Scientist: The target is UPF0102 protein EBU82_01130 from Bacteroidota: MLETGKWGEQQAADFLTDKGYTILTRNYRHQKAEIDLIAQSGNWIIAVEVKTRTGKQMEDPFRAITKTKQRLLIKAINEYVRSWPSPVEVRMDAISIVHHQNEVFIQHIEDAFPAF

The starting minibinder is: DWDELIDEAGLTDEEAKRLIRRFIRMAERRADRADRLGNTEEARRIREIVDEFKEKLGDDGSDLSSAEIRQLLREMLAYFL

Here is the predicted structure of the unmutated complex.
């Protein structure tokens, strides 16, 4: 399958659901930023960046996201929670999915880059 | 620029210190990941800067003014992205 991004986002959503997170929305857009998944865990509203790769090479999700993109993502998650009925905290996580030799490896990095 | 975001957040001193501690832990996890990936030079550089930030903060930042706390937070955000 050539469209690994949609597959990866579903894998990440399933992984988070299995961990007890609630998936609130997908592909939330604000200005020039798109948040792949927004999830909730307790009092945390969490923007999740999903990176999917085939093969063995893995990237550090932090190094793949520019300062400009991080600022846009912070503004996007804060816009999302603006009308939240109670105080919540915001967090940005990364999920790395590697598909190698018919095996799938998922790494979840909580609080992977600055958000507040 | 992080200055705008920090100013708009309206953080108390305690909220700002909590973010500083949170970002220190974030940077430590980055250094640990760099080690696991074989990027030991990067891990060393991150840990050196983390140690400097920890020293500036102290145990709980009690010796820092409000301005110093916010300056430390700005420096951390600019360094650790």
């Amino acid at each position: 399958m050539l469209e690994t991004g949609k597959w990866g986002e579903q894998q990440a959503a399933d992984f988070l659901t299995d961990k007890g997170y609630t998936i609130l929305t997908r592909n939330y857009r604000h200005q020039k930023a798109e948040i792949d998944l927004i999830a909730q865990s307790g009092n945390w509203i969490i923007a999740v960046e999903v990176k999917t790769r085939t093969g063995k090479q893995m990237e550090d999700p932090f190094r793949a996201i520019t300062k400009t993109k991080q600022r846009l993502l912070i503004k996007a998650i804060n816009e999302y929670v603006r009308s939240w009925p109670s105080p919540v905290e915001v967090r940005m996580d990364a999920i790395s999915i590697v598909h190698h030799q018919n095996e799938v490896f998922i790494q979840h990095i909580e609080d992977a880059f600055p958000a507040f | 620029d992080w200055d705008e975001l920090i100013d708009e957040a309206g953080l108390t001193d305690e909220e700002a210190k909590r973010l500083i501690r949170r970002f220190i832990r974030m940077a430590e996890r980055r250094a640990d990941r760099a080690d696991r990936l074989g990027n030991t030079e990067e891990a060393r550089r991150i840990r050196e800067i983390v140690d400097e930030f920890k020293e500036k903060l102290g145990d709980d930042g009690s010796d820092l003014s409000s301005a110093e706390i916010r300056q430390l937070l700005r420096e951390m955000l600019a360094y650790f992205l």

The structures and binding outcomes here are all predictions, not measurements.

What does Met26Arg do, in the binder's second helix?

Colleague: Predicted binding is greatly reduced. Methionine lies against the target's Asp111, Ala112, Phe113 and Pro114, while arginine leaves no reliable binding pose. This largely nonpolar patch probably accommodates charge poorly.

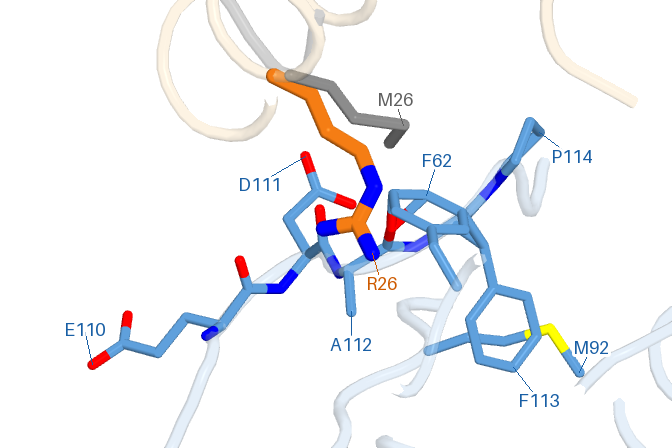
Met26Arg overlaid near target Asp111 to Pro114, with the old side chain gray, the new orange and target residues blue. Each close-up shows one of several predicted models, with close polar atoms joined by dashes; only those that persist from model to model count as bonds in the text.

Scientist: From the start again, what about Leu19Trp, Arg22Asn and Leu81Glu together?

Colleague: The predicted effect is negative, and the binder shifts. Trp19 trades the target's Phe116 for Ile74 and Asn78. Asn22 keeps a hydrogen bond to target Val90 but loses the Asp111 salt bridge, and Glu81 leaves target Gln70. No single mutation can be blamed.

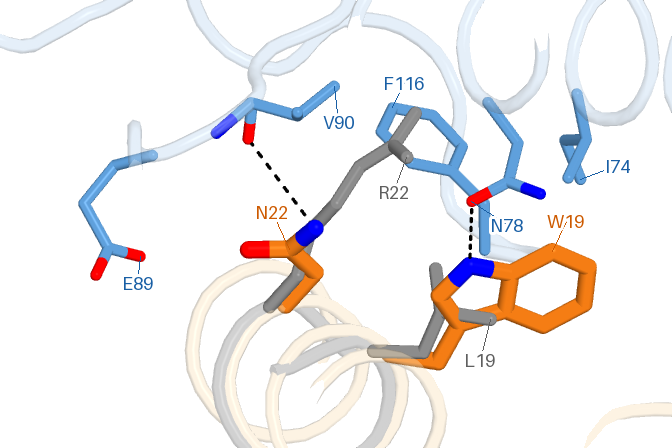
Arg22Asn and Leu19Trp near target Ile74, Asn78, Val90 and Phe116.

Scientist: And Leu81Ala alone, at the binder's C-terminus?

Colleague: That design is less likely to bind, by the model. Leucine rests on target Gln70, whereas alanine only grazes Gln70 and Ile74 in a different pose, suggesting that bulk matters here.

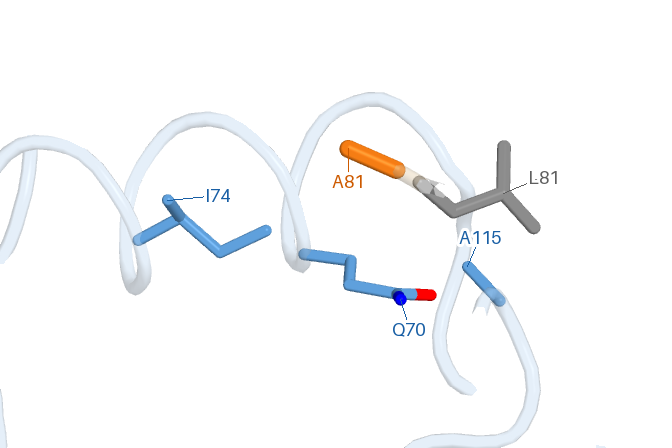
Leu81Ala near target Gln70, Ile74 and Ala115.

Scientist: How does Met26Leu fare?

Colleague: It is computed to be strongly unfavorable. The packing on target Asp111 to Pro114 gives way to an uncertain pose. Leucine is also hydrophobic, so methionine's flexible, unbranched shape may be what fits.

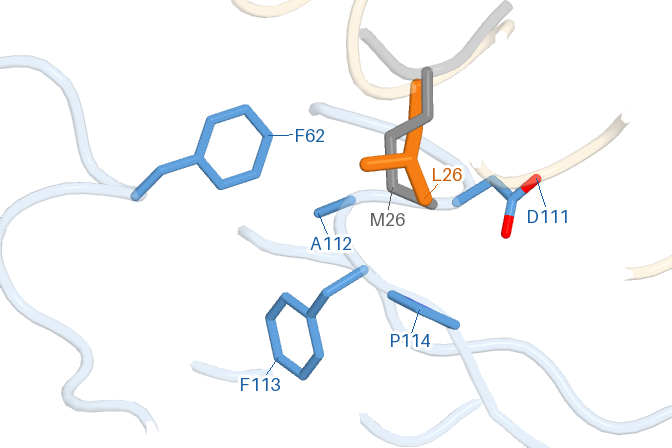
Met26Leu near target Phe62 and Asp111 to Pro114.

Scientist: What about Arg30Ile, a turn further along?

Colleague: Predicted binding is reduced. Arginine only skims target Ala112 to Pro114. Isoleucine packs against Pro114 and Phe116, but with the binder sitting differently, which may cost more than the packing gains.

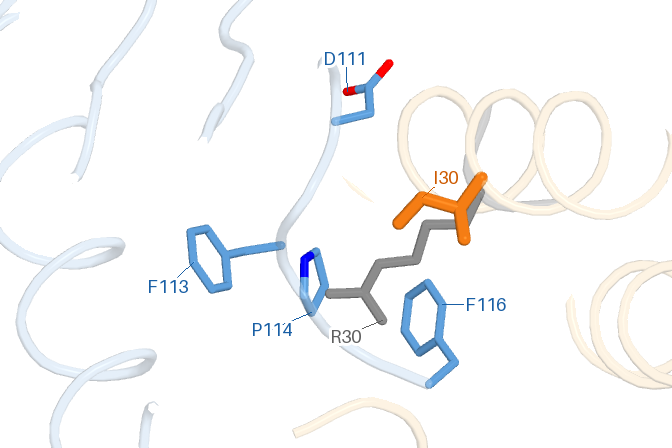
Arg30Ile near target Phe113, Pro114 and Phe116.

Scientist: And Leu37Tyr, in the same helix?

Colleague: Predicted binding is improved. Leucine has no lasting target contact, while tyrosine reaches the target loop at Met58, Glu59 and Asp60. Its larger ring plausibly extends the interface. This becomes the parent sequence, on which mutations are made until a design surpasses it.

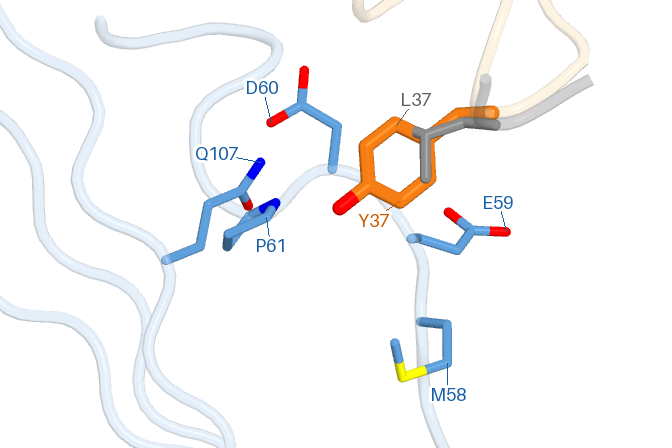
Leu37Tyr near target Met58 to Pro61 and Gln107.

Scientist: What does Ile46Lys do, in the third helix?

Colleague: The predicted effect is strongly negative. Neither residue steadily touches the target, yet binder Arg22 loses its hydrogen bond to target Ala115, and binder Leu81 leaves target Gln70. Lysine may disturb the binder's own packing.

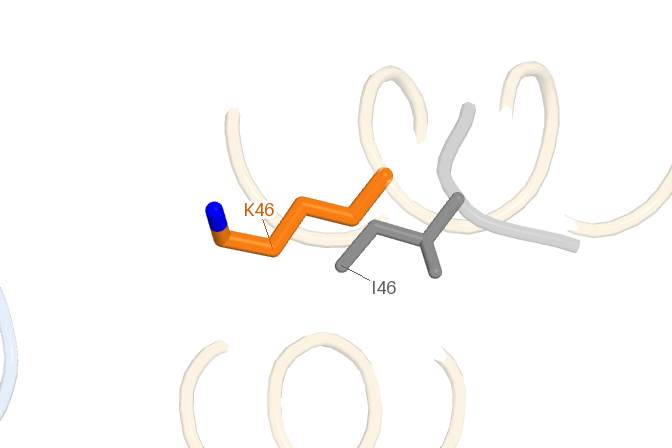
Ile46Lys, with no target residue close enough to draw.

Scientist: How about Trp2Phe, in the first helix?

Colleague: This design is more likely to bind, by the model, and becomes the parent sequence. Tryptophan contacts target Ile74 and Phe116, and phenylalanine has no steady partner. However, binder Glu4 gains a salt bridge to target Lys75, and binder Leu5 meets target Arg71 and Ile74. The smaller ring may let the helix settle.

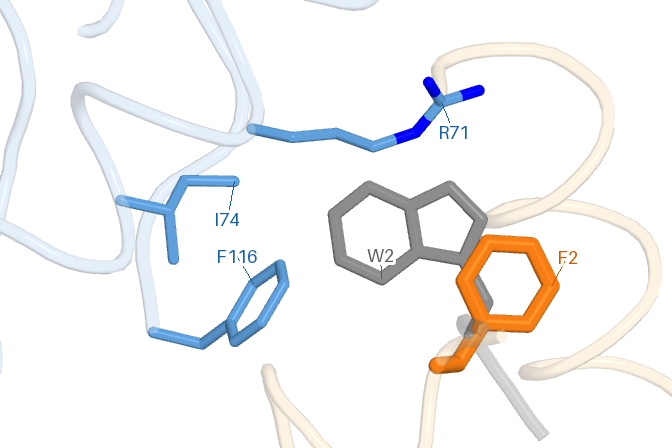
Trp2Phe near target Arg71, Ile74 and Phe116.

Scientist: And Glu4Asp, Arg18Lys and Leu19Met together?

Colleague: Predicted binding falls sharply, and the pose changes. Asp4 and Lys18 lose the salt bridges to target Lys75 and Glu89, while Met19 moves from target Phe116 to Asn78. Keeping charge while shortening reach may not suffice, though these effects cannot be separated.

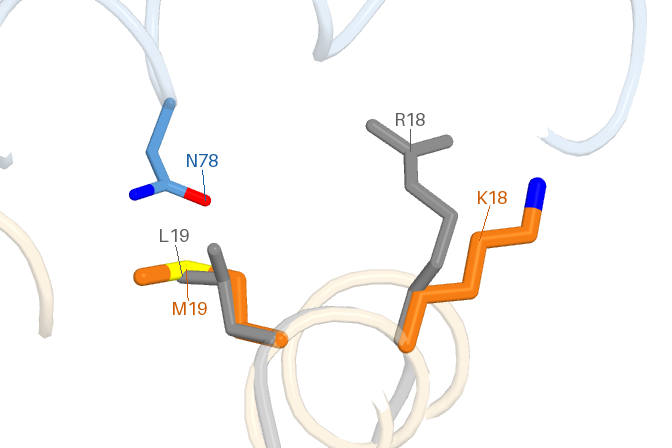
Leu19Met and Arg18Lys, shown with target Asn78.

Scientist: What happens with Leu81Asn?

Colleague: It is computed to be highly unfavorable. In this parent sequence, leucine nestles against target Arg71, Ile74, Pro114 and Phe116. Asparagine yields no dependable pose, probably because a small polar amide cannot replace that hydrophobic packing.

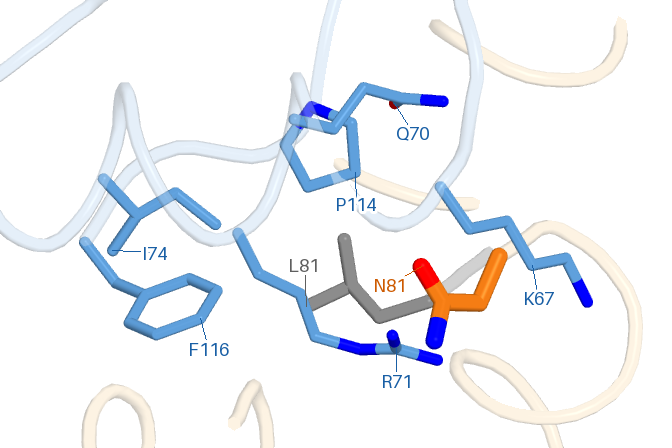
Leu81Asn overlaid near target Arg71, Ile74, Pro114 and Phe116.

Scientist: What does Met26Leu do in this parent sequence?

Colleague: Predicted binding is again greatly reduced. Leucine keeps target Phe113 and Pro114 but misses Asp111 and Ala112, and binder Arg30 loses its hydrogen bond to the Ala112 backbone. Methionine's length seems necessary to span the loop.

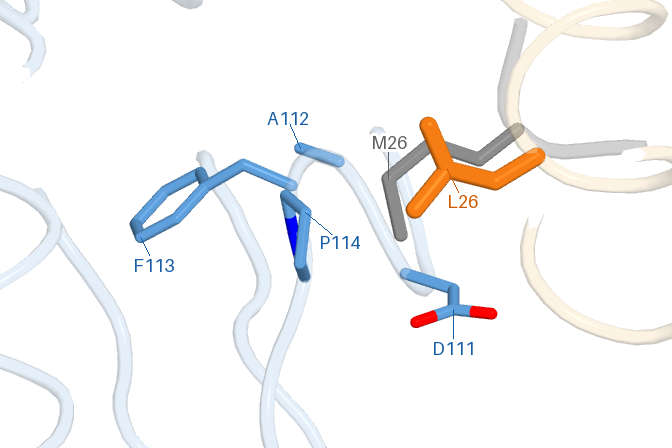
Met26Leu near target Asp111 to Pro114.

Scientist: And Glu42Ile, in the third helix?

Colleague: The model makes binding far less likely. Glutamate forms a salt bridge with target Arg63, which isoleucine cannot do, and no trustworthy pose emerges. That charge pair may help position the binder.

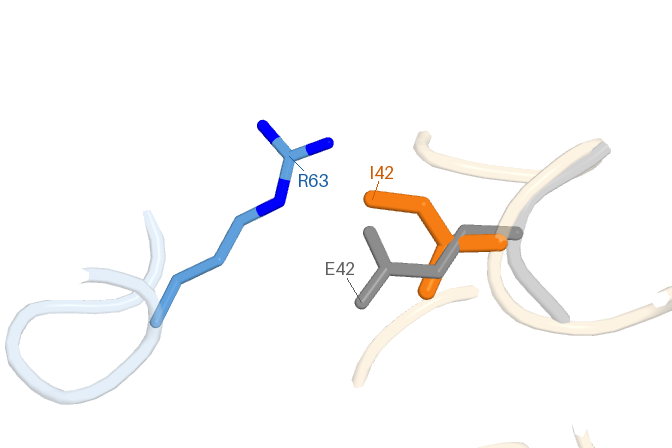
Glu42Ile overlaid near target Arg63.

Scientist: How does Arg36Asp fare, in the second helix?

Colleague: The predicted effect is negative. Arginine only brushes target Gln107, and aspartate has no steady partner, so local contacts explain little. Elsewhere, polar links to target Lys75, Asp111 and Lys67 are lost.

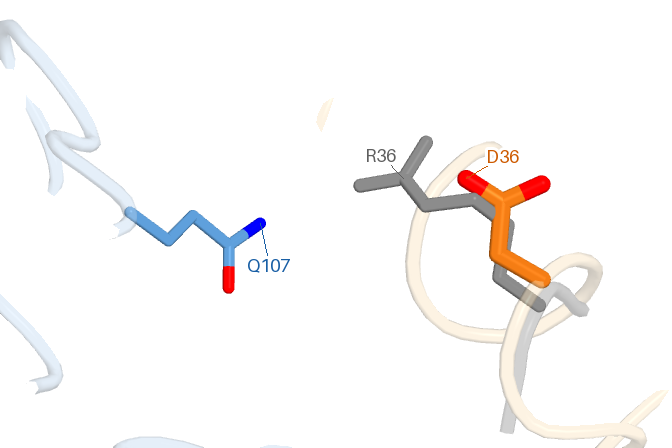
Arg36Asp near target Gln107.

Scientist: What about Leu19His, earlier in that helix?

Colleague: The predicted effect is positive, so His19 joins the parent sequence. Both side chains lie against target Phe116. Binder Leu11, Arg30 and Arg33 gain packing on target Phe116, Phe62 and Asp60 respectively, while binder Met26 and Arg29 lose contacts with target Asp111. The benefit may come from this wider adjustment.

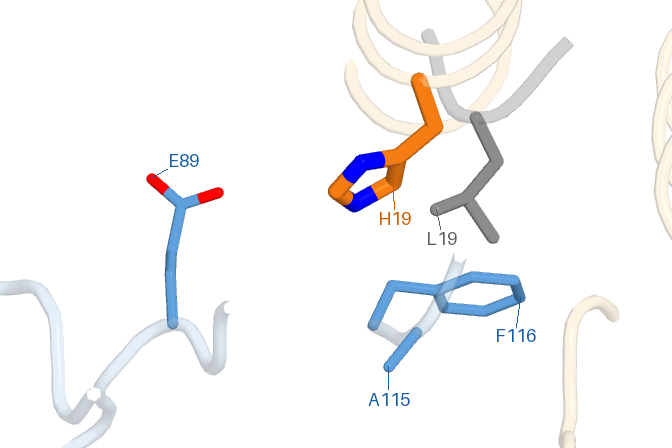
Leu19His near target Glu89, Ala115 and Phe116.

Scientist: And Leu5Met, Phe23Met and Asp51Ala together?

Colleague: They are computed to be very unfavorable. Met5 gives up target Arg71, Lys75 and Asn78 and hardly reaches Phe116. Met23 keeps target Pro114 but loses Phe116, which binder Leu11 also releases. Position 51 has no steady target contact either way. Poorer coverage of Phe116 is a possible cause.

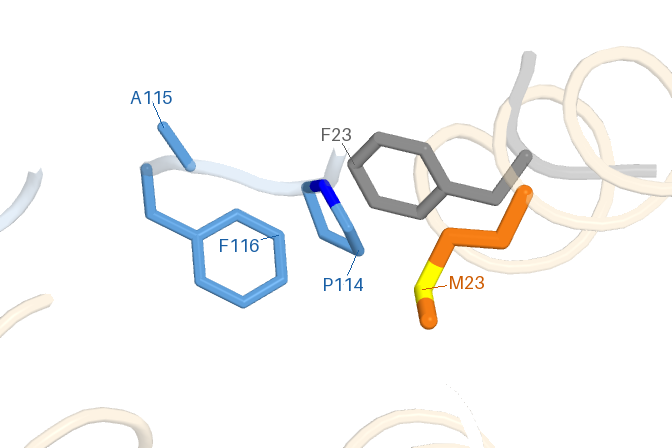
Phe23Met near target Pro114, Ala115 and Phe116.

Scientist: What about Leu5Met with Ile49Ala and Phe80Leu?

Colleague: Predicted binding is improved, and all three enter the parent sequence. Met5 moves from the target's Arg71 and Lys75 onto Ala115 and Phe116. Leu80, in the fourth helix, keeps target Pro114 but drops a backbone hydrogen bond to Lys67, and position 49 stays out of steady contact. Leu5Met also appears in the previous design, so it cannot take the credit alone.

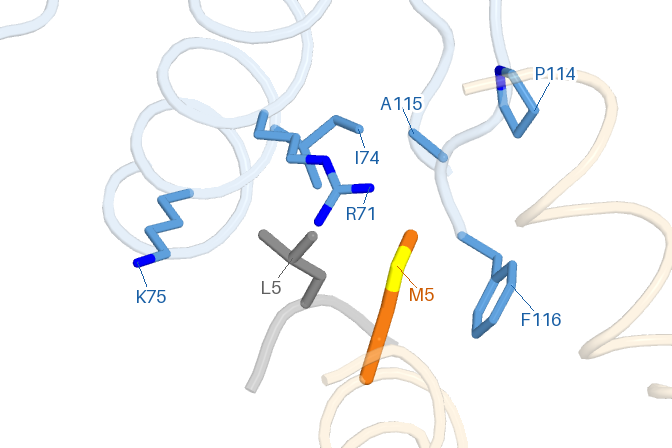
Leu5Met near target Arg71, Lys75, Ala115 and Phe116.

Scientist: What does Phe2Asp do?

Colleague: Binding becomes much less likely, by the model. Phenylalanine now leans on target Arg71, but aspartate finds no steady partner despite its opposite charge. Binder Met5 and Ala9 also lose target Phe116, suggesting that the ring helps seat the first helix.

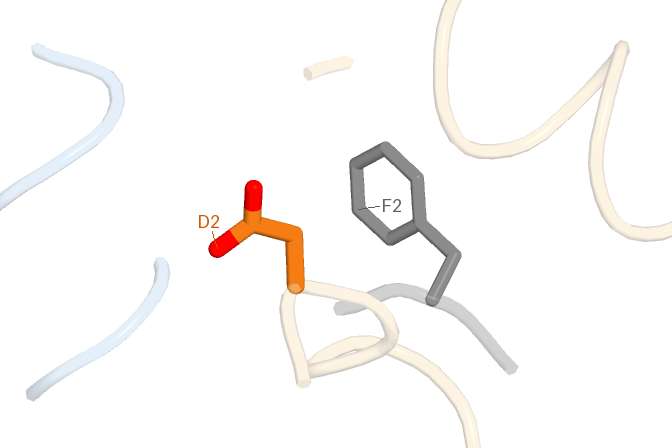
Phe2Asp, with no target residue close enough to draw.

Scientist: And Glu42Tyr?

Colleague: Its predicted effect is strongly negative. Tyrosine touches target Arg63 but cannot keep the salt bridge, and binder Arg30 and Arg33 lose packing on target Phe62 and Asp60. As with isoleucine, the missing negative charge is the likely problem.

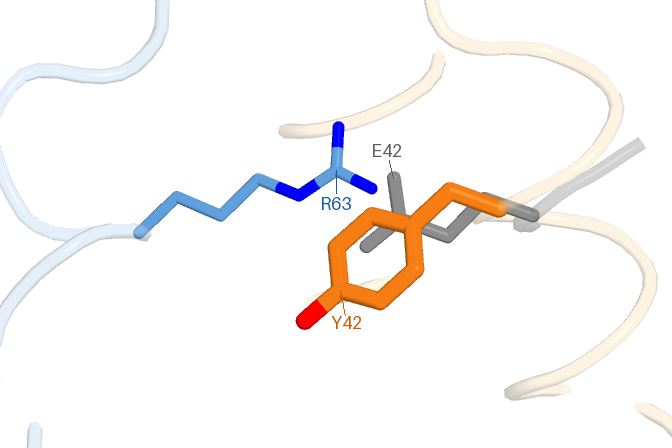
Glu42Tyr near target Arg63.

Scientist: How do Leu11Met, Arg18Met and Arg30Leu fare together?

Colleague: Predicted binding is greatly reduced, with no reliable pose. In the parent sequence, Leu11 touches target Phe116, Arg18 pairs with target Glu89, and Arg30 contacts target Phe62 and hydrogen-bonds to the Ala112 backbone. Nonpolar replacements cannot make those polar links, though each mutation's share is unknown.

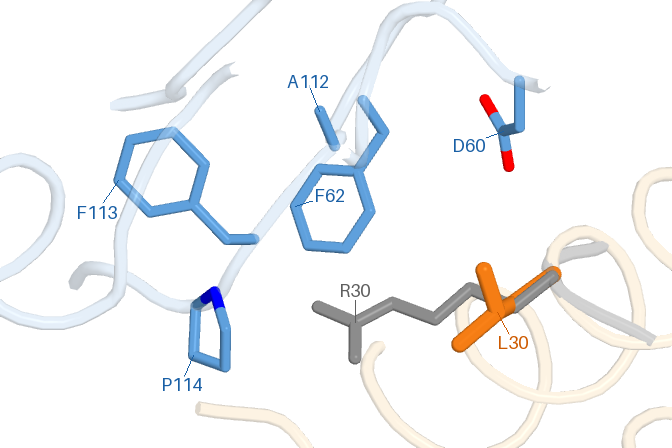
Arg30Leu overlaid near target Phe62 and Ala112 to Pro114.

Scientist: Which design is best overall?

Colleague: The one carrying Trp2Phe, Leu5Met, Leu19His, Leu37Tyr, Ile49Ala and Phe80Leu. Its interface is confidently modelled, and its predicted binding is greatly improved over the start.

Its sequence is: DFDEMIDEAGLTDEEAKRHIRRFIRMAERRADRADRYGNTEEARRIREAVDEFKEKLGDDGSDLSSAEIRQLLREMLAYLL

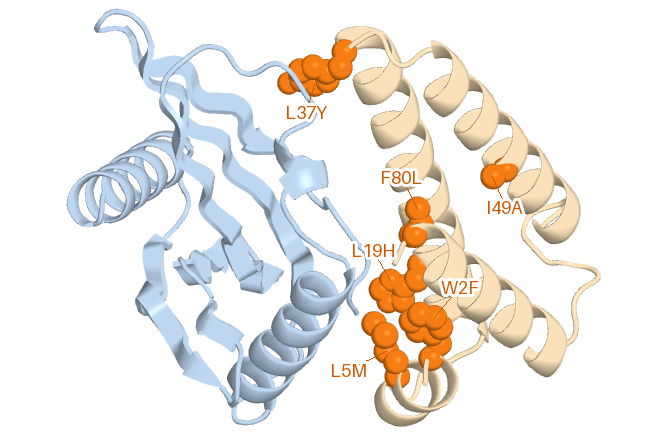
The final complex, with the target pale blue, the binder pale orange and side chains that differ from the start as orange spheres.

Scientist: What does this target want from a binder?

Colleague: The predictions favor mostly hydrophobic cover over the target's C-terminal loop, especially Pro114 and Phe116. Binder Met5, Ala9, Leu11, His19, Phe23, Leu73, Leu77 and Leu80 supply it, along with an unbranched methionine at 26 and a bulky leucine at 81. They also favor phenylalanine at 2, and tyrosine at 37 to reach target Met58 to Pro61.

Around that cover, they favor complementary charges: binder Glu42 against target Arg63, and binder arginines at 18 for target Glu89, at 22 and 29 for Asp111, and at 33 for Asp60, with Arg30 bonding to the target backbone. They argue against leucine or arginine at binder position 26, small or polar residues at 81, removing the charge at 30 or 42, aspartate at 2 or 36, and lysine at 46, even though that position makes no steady contact with the target.